The target is a dirigent protein from Burkholderiaceae.

Target sequence: MKRLTLTRARAVVAVVATAGMVGATGGWAQAPQKNTISFSVPAANTKYTQQHALDIGDMPGHQIRIFENHRTFPNDPPAFAGVRIRDFVTRAATDLVDNDGRVSGYVVFILANGDNVFGRLEGTTRASVGQSGGRRTAMVNIVLTGGTGKFQGIRGTLQQSSVAEPSKGYNESKFEGVYWLE

Starting minibinder sequence: SDTLELDLDLDEKSIKKAAKKAKKFFNDQLDKLAKKGKHAEGVKAAKKMFNKFFDKQFKDIMDDAESYEDAADGLLDLAESSNSFIKTLPEVLS

Modelled complex:
């Protein structure tokens, strides 16, 4: 196959999407109603509070970085099951060559009633086209792993898209998700 | 099929065809999950969310690309992200 296929011949996404559903249903009621959440966080409401990077030294631009950012909702906060989100904290690591690579980490949603919702994240980043200053886009999946109080049984997943330039403290993001309290 | 193979020529038509193939593949996986019955409403919501996300990201990839190689790289990242999303659903739905 042609020139492109040879250039990207290894573009086989080894996706074994397992259709293996866990058949265990004991203990929870079937929830007929879906819960969805959708929100955006503009750059003005996102603050990097910690960043630290280590050069790997095997090639130019290869770094691991850890970071923490906080997202706030001064207007129209989103909610989990009617409880508004006060803060949304991300603590994660990147493994990038320049702007390209992977991100993984954890999130905490701090709710107005004092409860928390916890998640695990993973995703990819790639350079924003036409930018030379470390600007990147990210596609991130978040799995909700639990919470406190009424949210102890929360399960769910969110998809995140972001545009970030961490060297300038810039991050804007959009989230959409589904969840269940079981 | 259990795997997604994308043949990418460096032209707009080939990349759009690959994106359509990827989107169909992931929707077929979601349809299989929906047939399991216990969380059909949740899978329907996840499918709607997935399609909205996929379409938006692919549009941005194509709009922002400086070359068809860049667009192809973006599509491969989108396929990887989509696979990660699908793989989380059995865990979330259990």
């Amino acid at each position: 196959m042609k020139r492109l296929t040879l250039t990207r011949a290894r573009a086989v996404v080894a996706v074994v999407a397992t259709a293996g559903m866990v058949g265990a249903t004991g203990g929870w009621a079937q929830a007929p109603q879906k819960n969805t959440i959708s929100f955006s966080v503009p750059a003005a409401n996102t603050k990097y509070t910690q960043q630290h990077a280590l050069d790997i030294g095997d090639m130019p631009g290869h770094q691991i970085r850890i970071f923490e950012n906080h997202r706030t909702f001064p207007n129209d906060p989103p909610a989990f099951a009617g409880v508004r989100i006060r803060d949304f904290v991300t603590r994660a690591a990147t493994d990038l060559v320049d702007n390209d690579g992977r991100v993984s980490g954890y999130v905490v949603f701090i709710l107005a009633n004092g409860d928390n919702v916890f998640g695990r994240l993973e995703g990819t980043t790639r350079a924003s086209v036409g930018q030379s200053g470390g600007r990147r886009t990210a596609m991130v999946n978040i799995v909700l792993t639990g919470g406190t109080g009424k949210f102890q049984g929360i399960r769910g997943t969110l998809q995140q898209s972001s545009v970030a330039e961490p060297s300038k403290g810039y991050n804007e993001s959009k989230f959409e998700g589904v969840y269940w309290l079981e | 099929s259990d795997t997604l193979e994308l043949d990418l020529d460096l032209d707009e038509k080939s990349i759009k065809k690959a994106a359509k193939k990827a989107k169909k593949f992931f929707n077929d996986q979601l349809d299989k999950l929906a047939k399991k019955g216990k969380h059909a409403e949740g899978v329907k919501a996840a499918k709607k969310m997935f399609n909205k996300f996929f379409d938006k990201q692919f549009k941005d990839i194509m709009d922002d690309a400086e070359s068809y190689e860049d667009a192809a790289d973006g599509l491969l990242d989108l396929a990887e992200s989509s696979n990660s999303f699908i793989k989380t659903l059995p865990e979330v739905l259990s």

Every structure and binding effect described here is a computed prediction rather than a measurement.

## Variant 1: L to Q at position 8

Next to the starting design, this variant is predicted to bind about equally well. The binder's L8, in a loop near the N-terminus, only grazes the target's A11, and Q8 finds no lasting partner. Leucine appears to contribute little here, and the starting design remains the current lead.

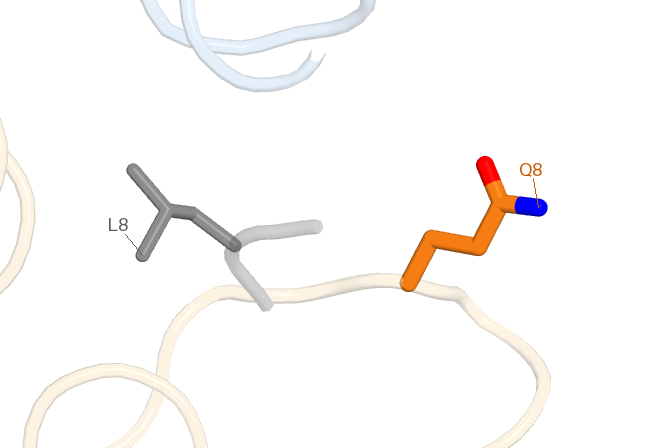
L to Q at position 8, with the old binder overlaid on the new pose, the old side chain gray and the new one orange; target residues, blue in these close-ups, are too distant to appear. The close-ups each come from a single predicted structure, whose polar contacts are dashed; the text follows the consensus of the predictions, so the two can differ.

## Variant 2: L to F at position 30

The model points to a probable gain in affinity. Neither side chain holds a contact with the target from this site in helix 1, but the binder shifts, bringing its A45, A46 and D64 against the target's V178, T157 and V129, respectively, as a few other contacts lapse. The larger ring may act indirectly, by changing how the helices pack together. This variant becomes the current lead.

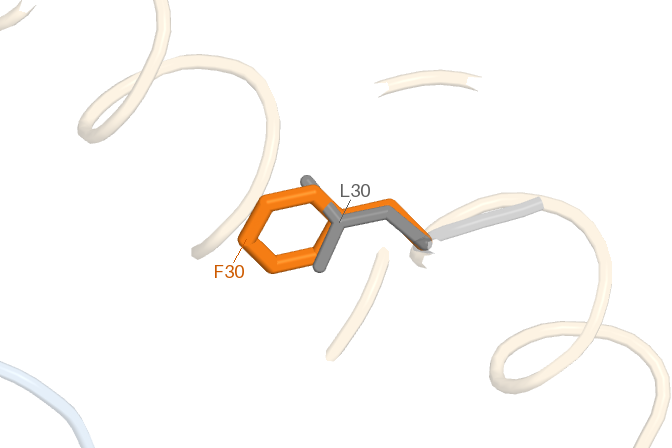
L to F at position 30, with the old binder overlaid on the new pose and no target residue in range.

## Variant 3: K to N at position 52

In silico, affinity declines relative to the current lead. The binder's K52, in helix 2, forms a salt bridge with the target's E176, which the shorter, uncharged N52 scarcely reaches. Nearby packing on the target's V178 and T157 also disappears, so the cost may extend beyond the ion pair. Lysine stays.

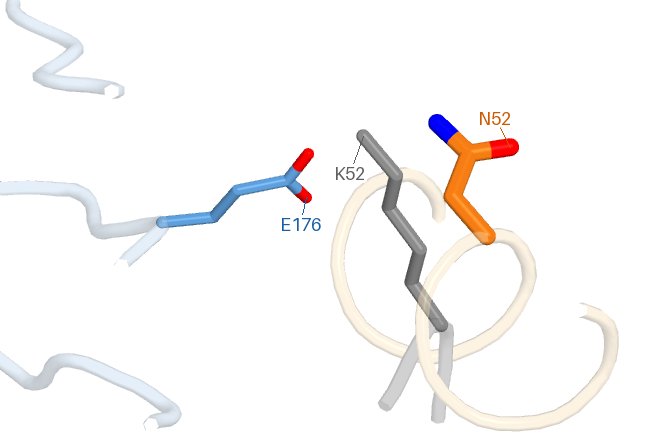
K to N at position 52, beside the target's E176.

## Variant 4: L to M at position 4

This mutation is predicted to leave binding essentially unchanged. In the current lead, the loop residue L4 has no stable partner, whereas M4 packs against the target's V13 and makes a backbone hydrogen bond to it. Contacts between two potentially flexible loops may be worth little, and the mutation is not kept.

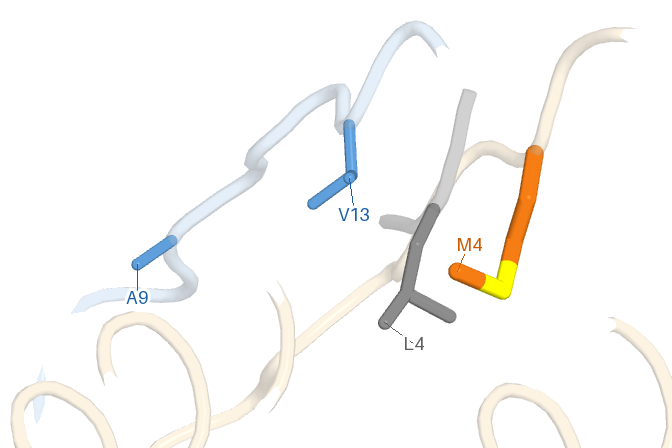
L to M at position 4, with the target's A9 and V13.

## Variant 5: E to Y at position 41

Compared with the current lead, this binder shows a loss of predicted affinity. E41, in helix 2, brushes the target's Q30 and A31, while Y41 rests on A31 and P32. The binder moves, however, losing the hydrogen bond from its H39 to the target's W180 and its packing on V178 and T157. The bulky ring seems to gain a peripheral contact at the expense of more useful ones, so it is dropped.

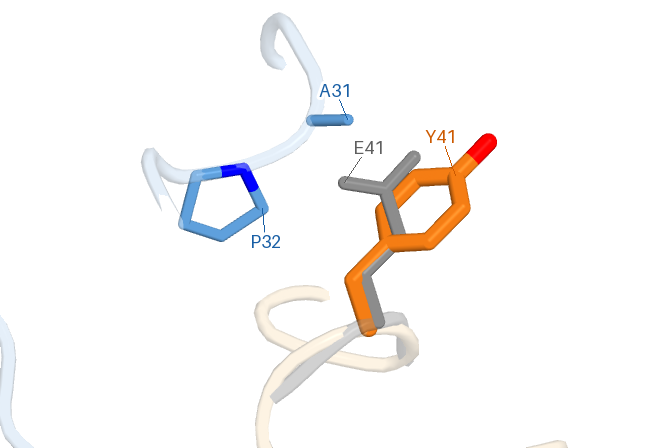
E to Y at position 41, with the old binder overlaid on the new pose, near the target's A31 and P32.

## Variant 6: K to F at position 87

This variant is expected to bind much worse than the current lead. K87, in helix 3, has no regular contact with the target, and F87 packs against the target's R8. In the altered pose, the binder's D70 and D77 lose hydrogen bonds to the target's R126 and T124. The new aromatic contact may draw the helix out of position, and lysine is retained.

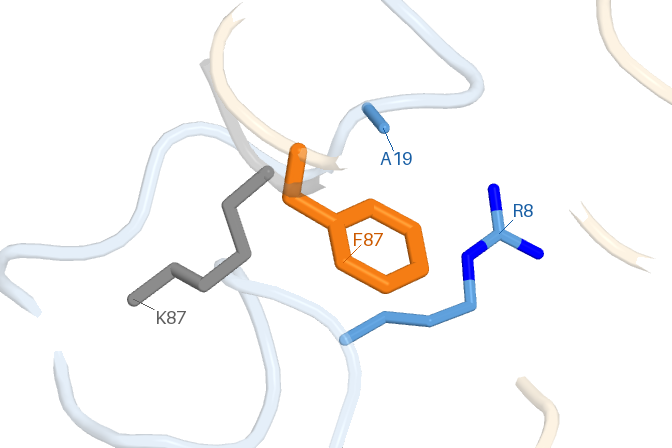
K to F at position 87, with the old binder overlaid on the new pose, alongside the target's R8 and A19.

## Variant 7: M to V at position 49

The likely result, by prediction, is a large loss in affinity. From helix 2, M49 lies across the target's strand residues E176, G177 and V178, but V49 no longer reaches V178. Valine is short, branched close to the backbone and less suited to helices, so it probably cannot replace methionine's long, adaptable side chain. M49 stays.

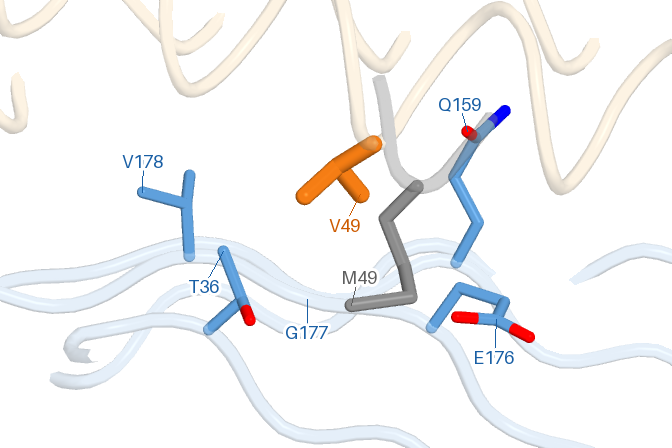
M to V at position 49, with the target's T36, Q159, E176, G177 and V178.

## Variant 8: L to D at position 93

Computed affinity falls below that of the current lead. L93, at the end of helix 3, packs against the target's R155. Although aspartate could in principle pair with arginine, D93 leaves it and only skims the target's A24 and W28. This suggests that nonpolar packing suits the site better than an opposite charge, and leucine is kept.

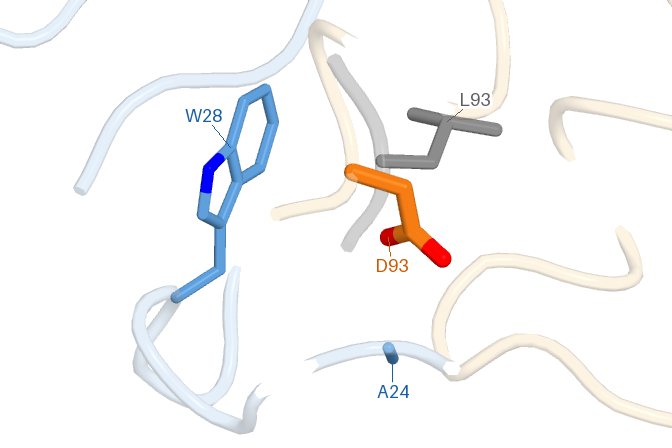
L to D at position 93, with the old binder overlaid on the new pose, near the target's A24 and W28.

## Variant 9: D to N at position 77

This mutation is predicted to weaken binding sharply. D77, in helix 3, makes a salt bridge with the target's R126 and a backbone hydrogen bond with T124. N77 hydrogen-bonds to the target's T124 and the backbone of T125, but merely packs against R126. Since the two side chains are nearly the same shape, the missing charge is the likely cause. Aspartate remains.

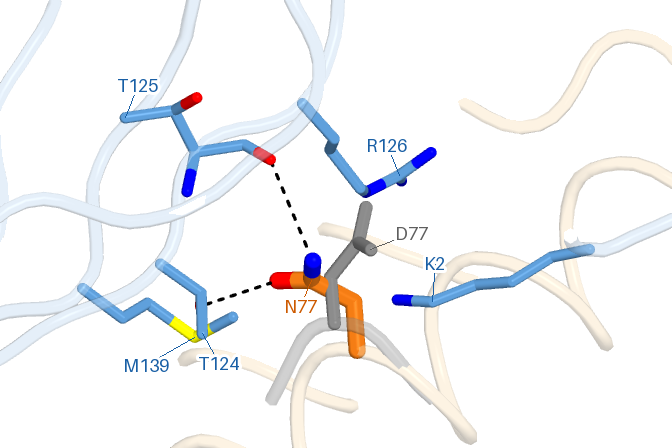
D to N at position 77, with the target's K2, T124, T125, R126 and M139.

## Variant 10: F to W at position 25

Relative to the current lead, this binder shows a steep drop in modelled affinity. Neither F25 nor W25, in helix 1, keeps a contact with the target. Elsewhere, the binder's S81 and L89 lose their packing on the target's G123 and T157. The local contacts do not explain the result, though the larger ring may crowd the binder's own fold. The mutation is discarded.

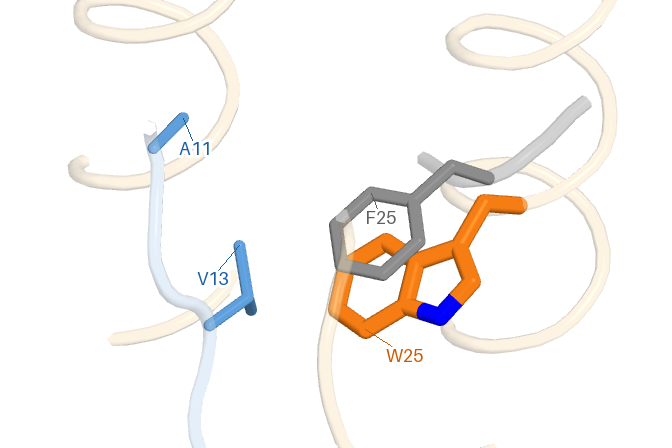
F to W at position 25, with the target's A11 and V13.

## Variant 11: V to K at position 92

Next to the current lead, this variant is predicted to bind far worse. V92, late in helix 3, sits on the target's V143 and T145, whereas K92 leaves that patch and only grazes V22, W180 and E182. A long, charged side chain is probably a poor fit for a largely nonpolar spot close to the target's R155. Valine is retained.

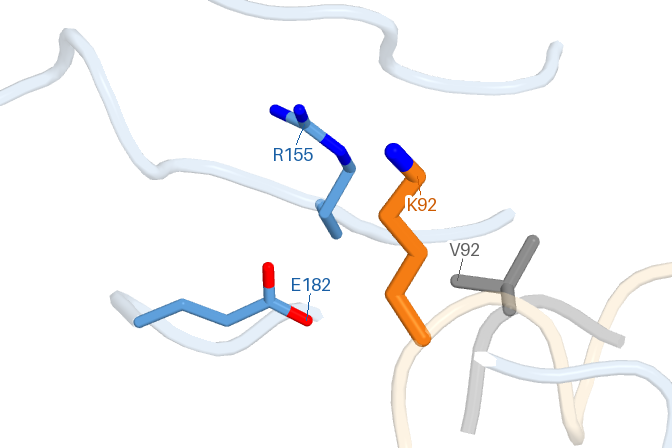
V to K at position 92, with the old binder overlaid on the new pose, alongside the target's R155 and E182.

## Variant 12: Q to E at position 57

The prediction here is a substantial loss in affinity. Both side chains pack from helix 2 onto the target's M139, and E57 adds a hydrogen bond to the target's S161. Yet the pose changes, breaking contacts with the target's W180, T157 and V129 and placing the binder's K56 near the like-charged K174 of the target. One hydrogen bond may not repay the cost of partly burying a charge, and glutamine stays.

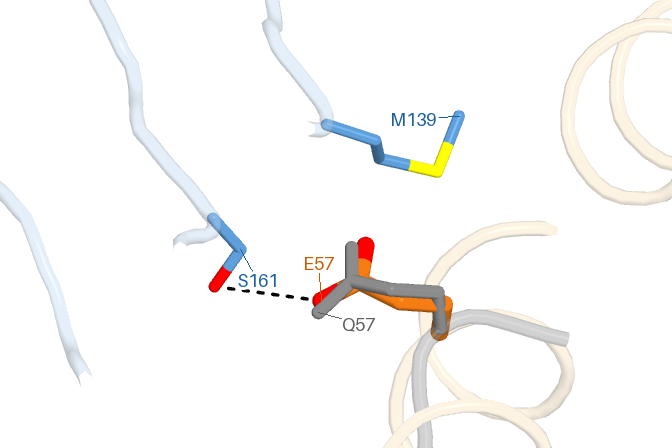
Q to E at position 57, with the target's M139 and S161.

## Variant 13: L to A at position 89

In silico, affinity drops far below that of the current lead. L89, in helix 3, covers the target's V143 and T157, and A89 holds on to neither. Trimming leucine to a methyl group probably removes important hydrophobic packing against the sheet, so the mutation is not carried forward.

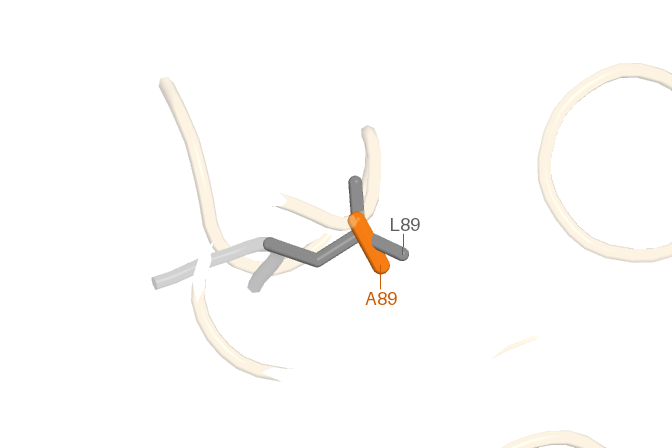
L to A at position 89, with the old binder overlaid on the new pose and no target residue near enough to show.

## Variant 14: D to F at position 64

Binding is predicted to weaken greatly. D64, in helix 2, packs against the target's V129, and so does F64. A ring might seem the better partner for valine, but the binder moves and gives up contacts with the target's T157, Q160 and T124. The extra bulk may be hard to accommodate without disturbing the rest of the interface. Aspartate is kept.

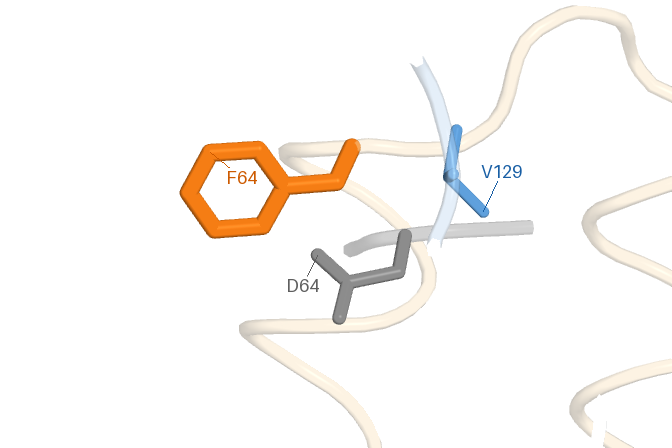
D to F at position 64, beside the target's V129.

## Variant 15: E to D at position 41

This binder shows no real change in predicted affinity from the current lead. E41 lightly touches the target's Q30 and A31, while D41 packs against the target's K34. Taken with the tyrosine variant, this suggests that the site accepts either acid more readily than a large ring. The current lead is unchanged.

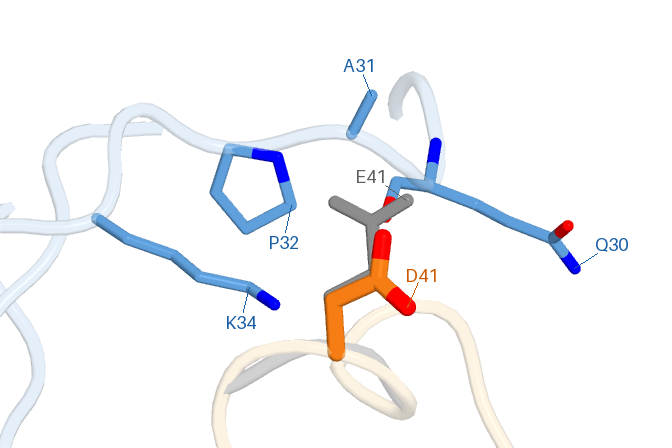
E to D at position 41, with the old binder overlaid on the new pose, among the target's Q30, A31, P32 and K34.

## Variant 16: P to A at position 90

This variant is expected to bind better than the current lead. The site, in helix 3, hardly meets the target: P90 brushes the target's V13 and A90 its A19. Alanine restores the backbone NH that proline lacks, which may let the helix settle more regularly. In the new pose, the binder's F53 gains packing on the target's V140 and N141, and its I61 on R126. The salt bridge from K52 to the target's E176 is among the contacts lost, so it is apparently dispensable in this pose. With both F30 and A90, this variant becomes the current lead.

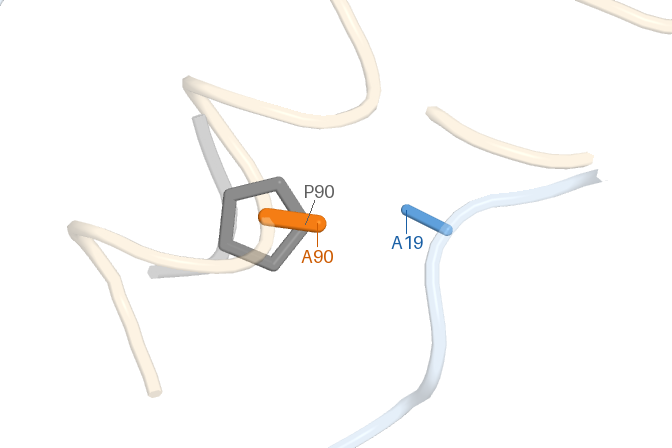
P to A at position 90, with the old binder overlaid on the new pose, near the target's A19.

## Variant 17: D to N at position 7

The model suggests no real difference in affinity. The loop residue D7 makes only glancing contact with the target's R10 and A11, as N7 does with A9. Unlike D77, this aspartate has no salt bridge to lose, which may explain why the same mutation is tolerated here. It is not adopted.

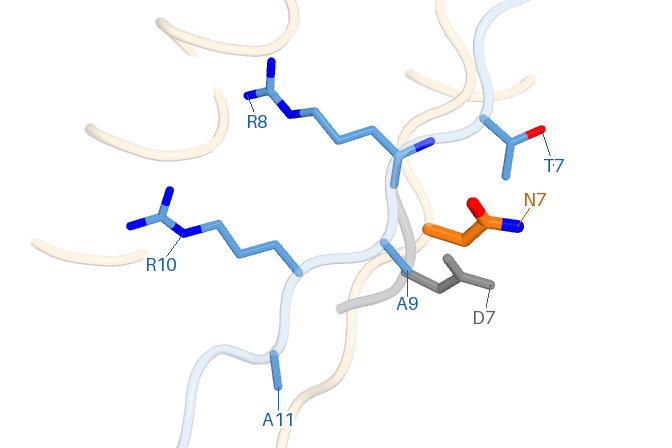
D to N at position 7, with the target's T7, R8, A9, R10 and A11.

## Variant 18: L to D at position 4

Computed affinity is on par with the current lead. L4 just touches the target's A14 and V15, and D4 has no consistent partner. With leucine, methionine and aspartate all faring alike, this loop position seems to matter little, and the current lead stands.

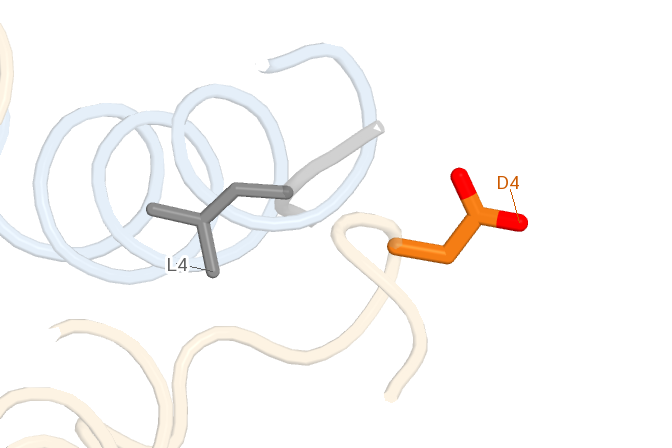
L to D at position 4, with the old binder overlaid on the new pose and no target residue within range.

## The final design and what the target favors

The best design carries L to F at position 30 and P to A at position 90. It is predicted to bind far better than the starting design, with a confidently modelled interface.

Final sequence: SDTLELDLDLDEKSIKKAAKKAKKFFNDQFDKLAKKGKHAEGVKAAKKMFNKFFDKQFKDIMDDAESYEDAADGLLDLAESSNSFIKTLAEVLS

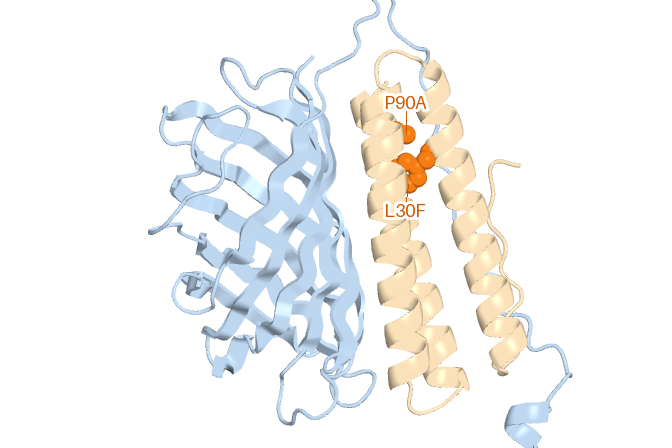
The final complex, with the target pale blue, the binder pale orange and the side chains that differ from the start shown as orange spheres.

The predictions favor a binder that lays helices 2 and 3 across the target's strands, using mainly nonpolar side chains. Position 49 calls for methionine's reach over the target's E176 to V178, position 89 for leucine's bulk on V143 and T157, and positions 92 and 93 for hydrophobic packing around V143, T145 and R155. The binder's F53 and F85, never varied, cover the target's surface around N141.

Polar residues complete the interface. The binder's H39 hydrogen-bonds to the target's W180 and E182, while its D70 and E80 pair with the target's R126 and R102. The predictions prefer neutral glutamine at position 57, lysine over asparagine at 52 and aspartate over asparagine at 77, although the last two lack their earlier salt bridges in the final pose. Away from direct contact, they favor phenylalanine at 25 and 30 and alanine over proline at 90, while loop positions 4, 7 and 8 tolerate the changes tried.

The mutations to avoid, by these predictions, shorten the side chain at 49 or 89, add charge at 57, 92 or 93, or place large rings at 41, 64 or 87. A new local contact is a poor guide on its own, because several variants gain one while losing their hold on the target's sheet.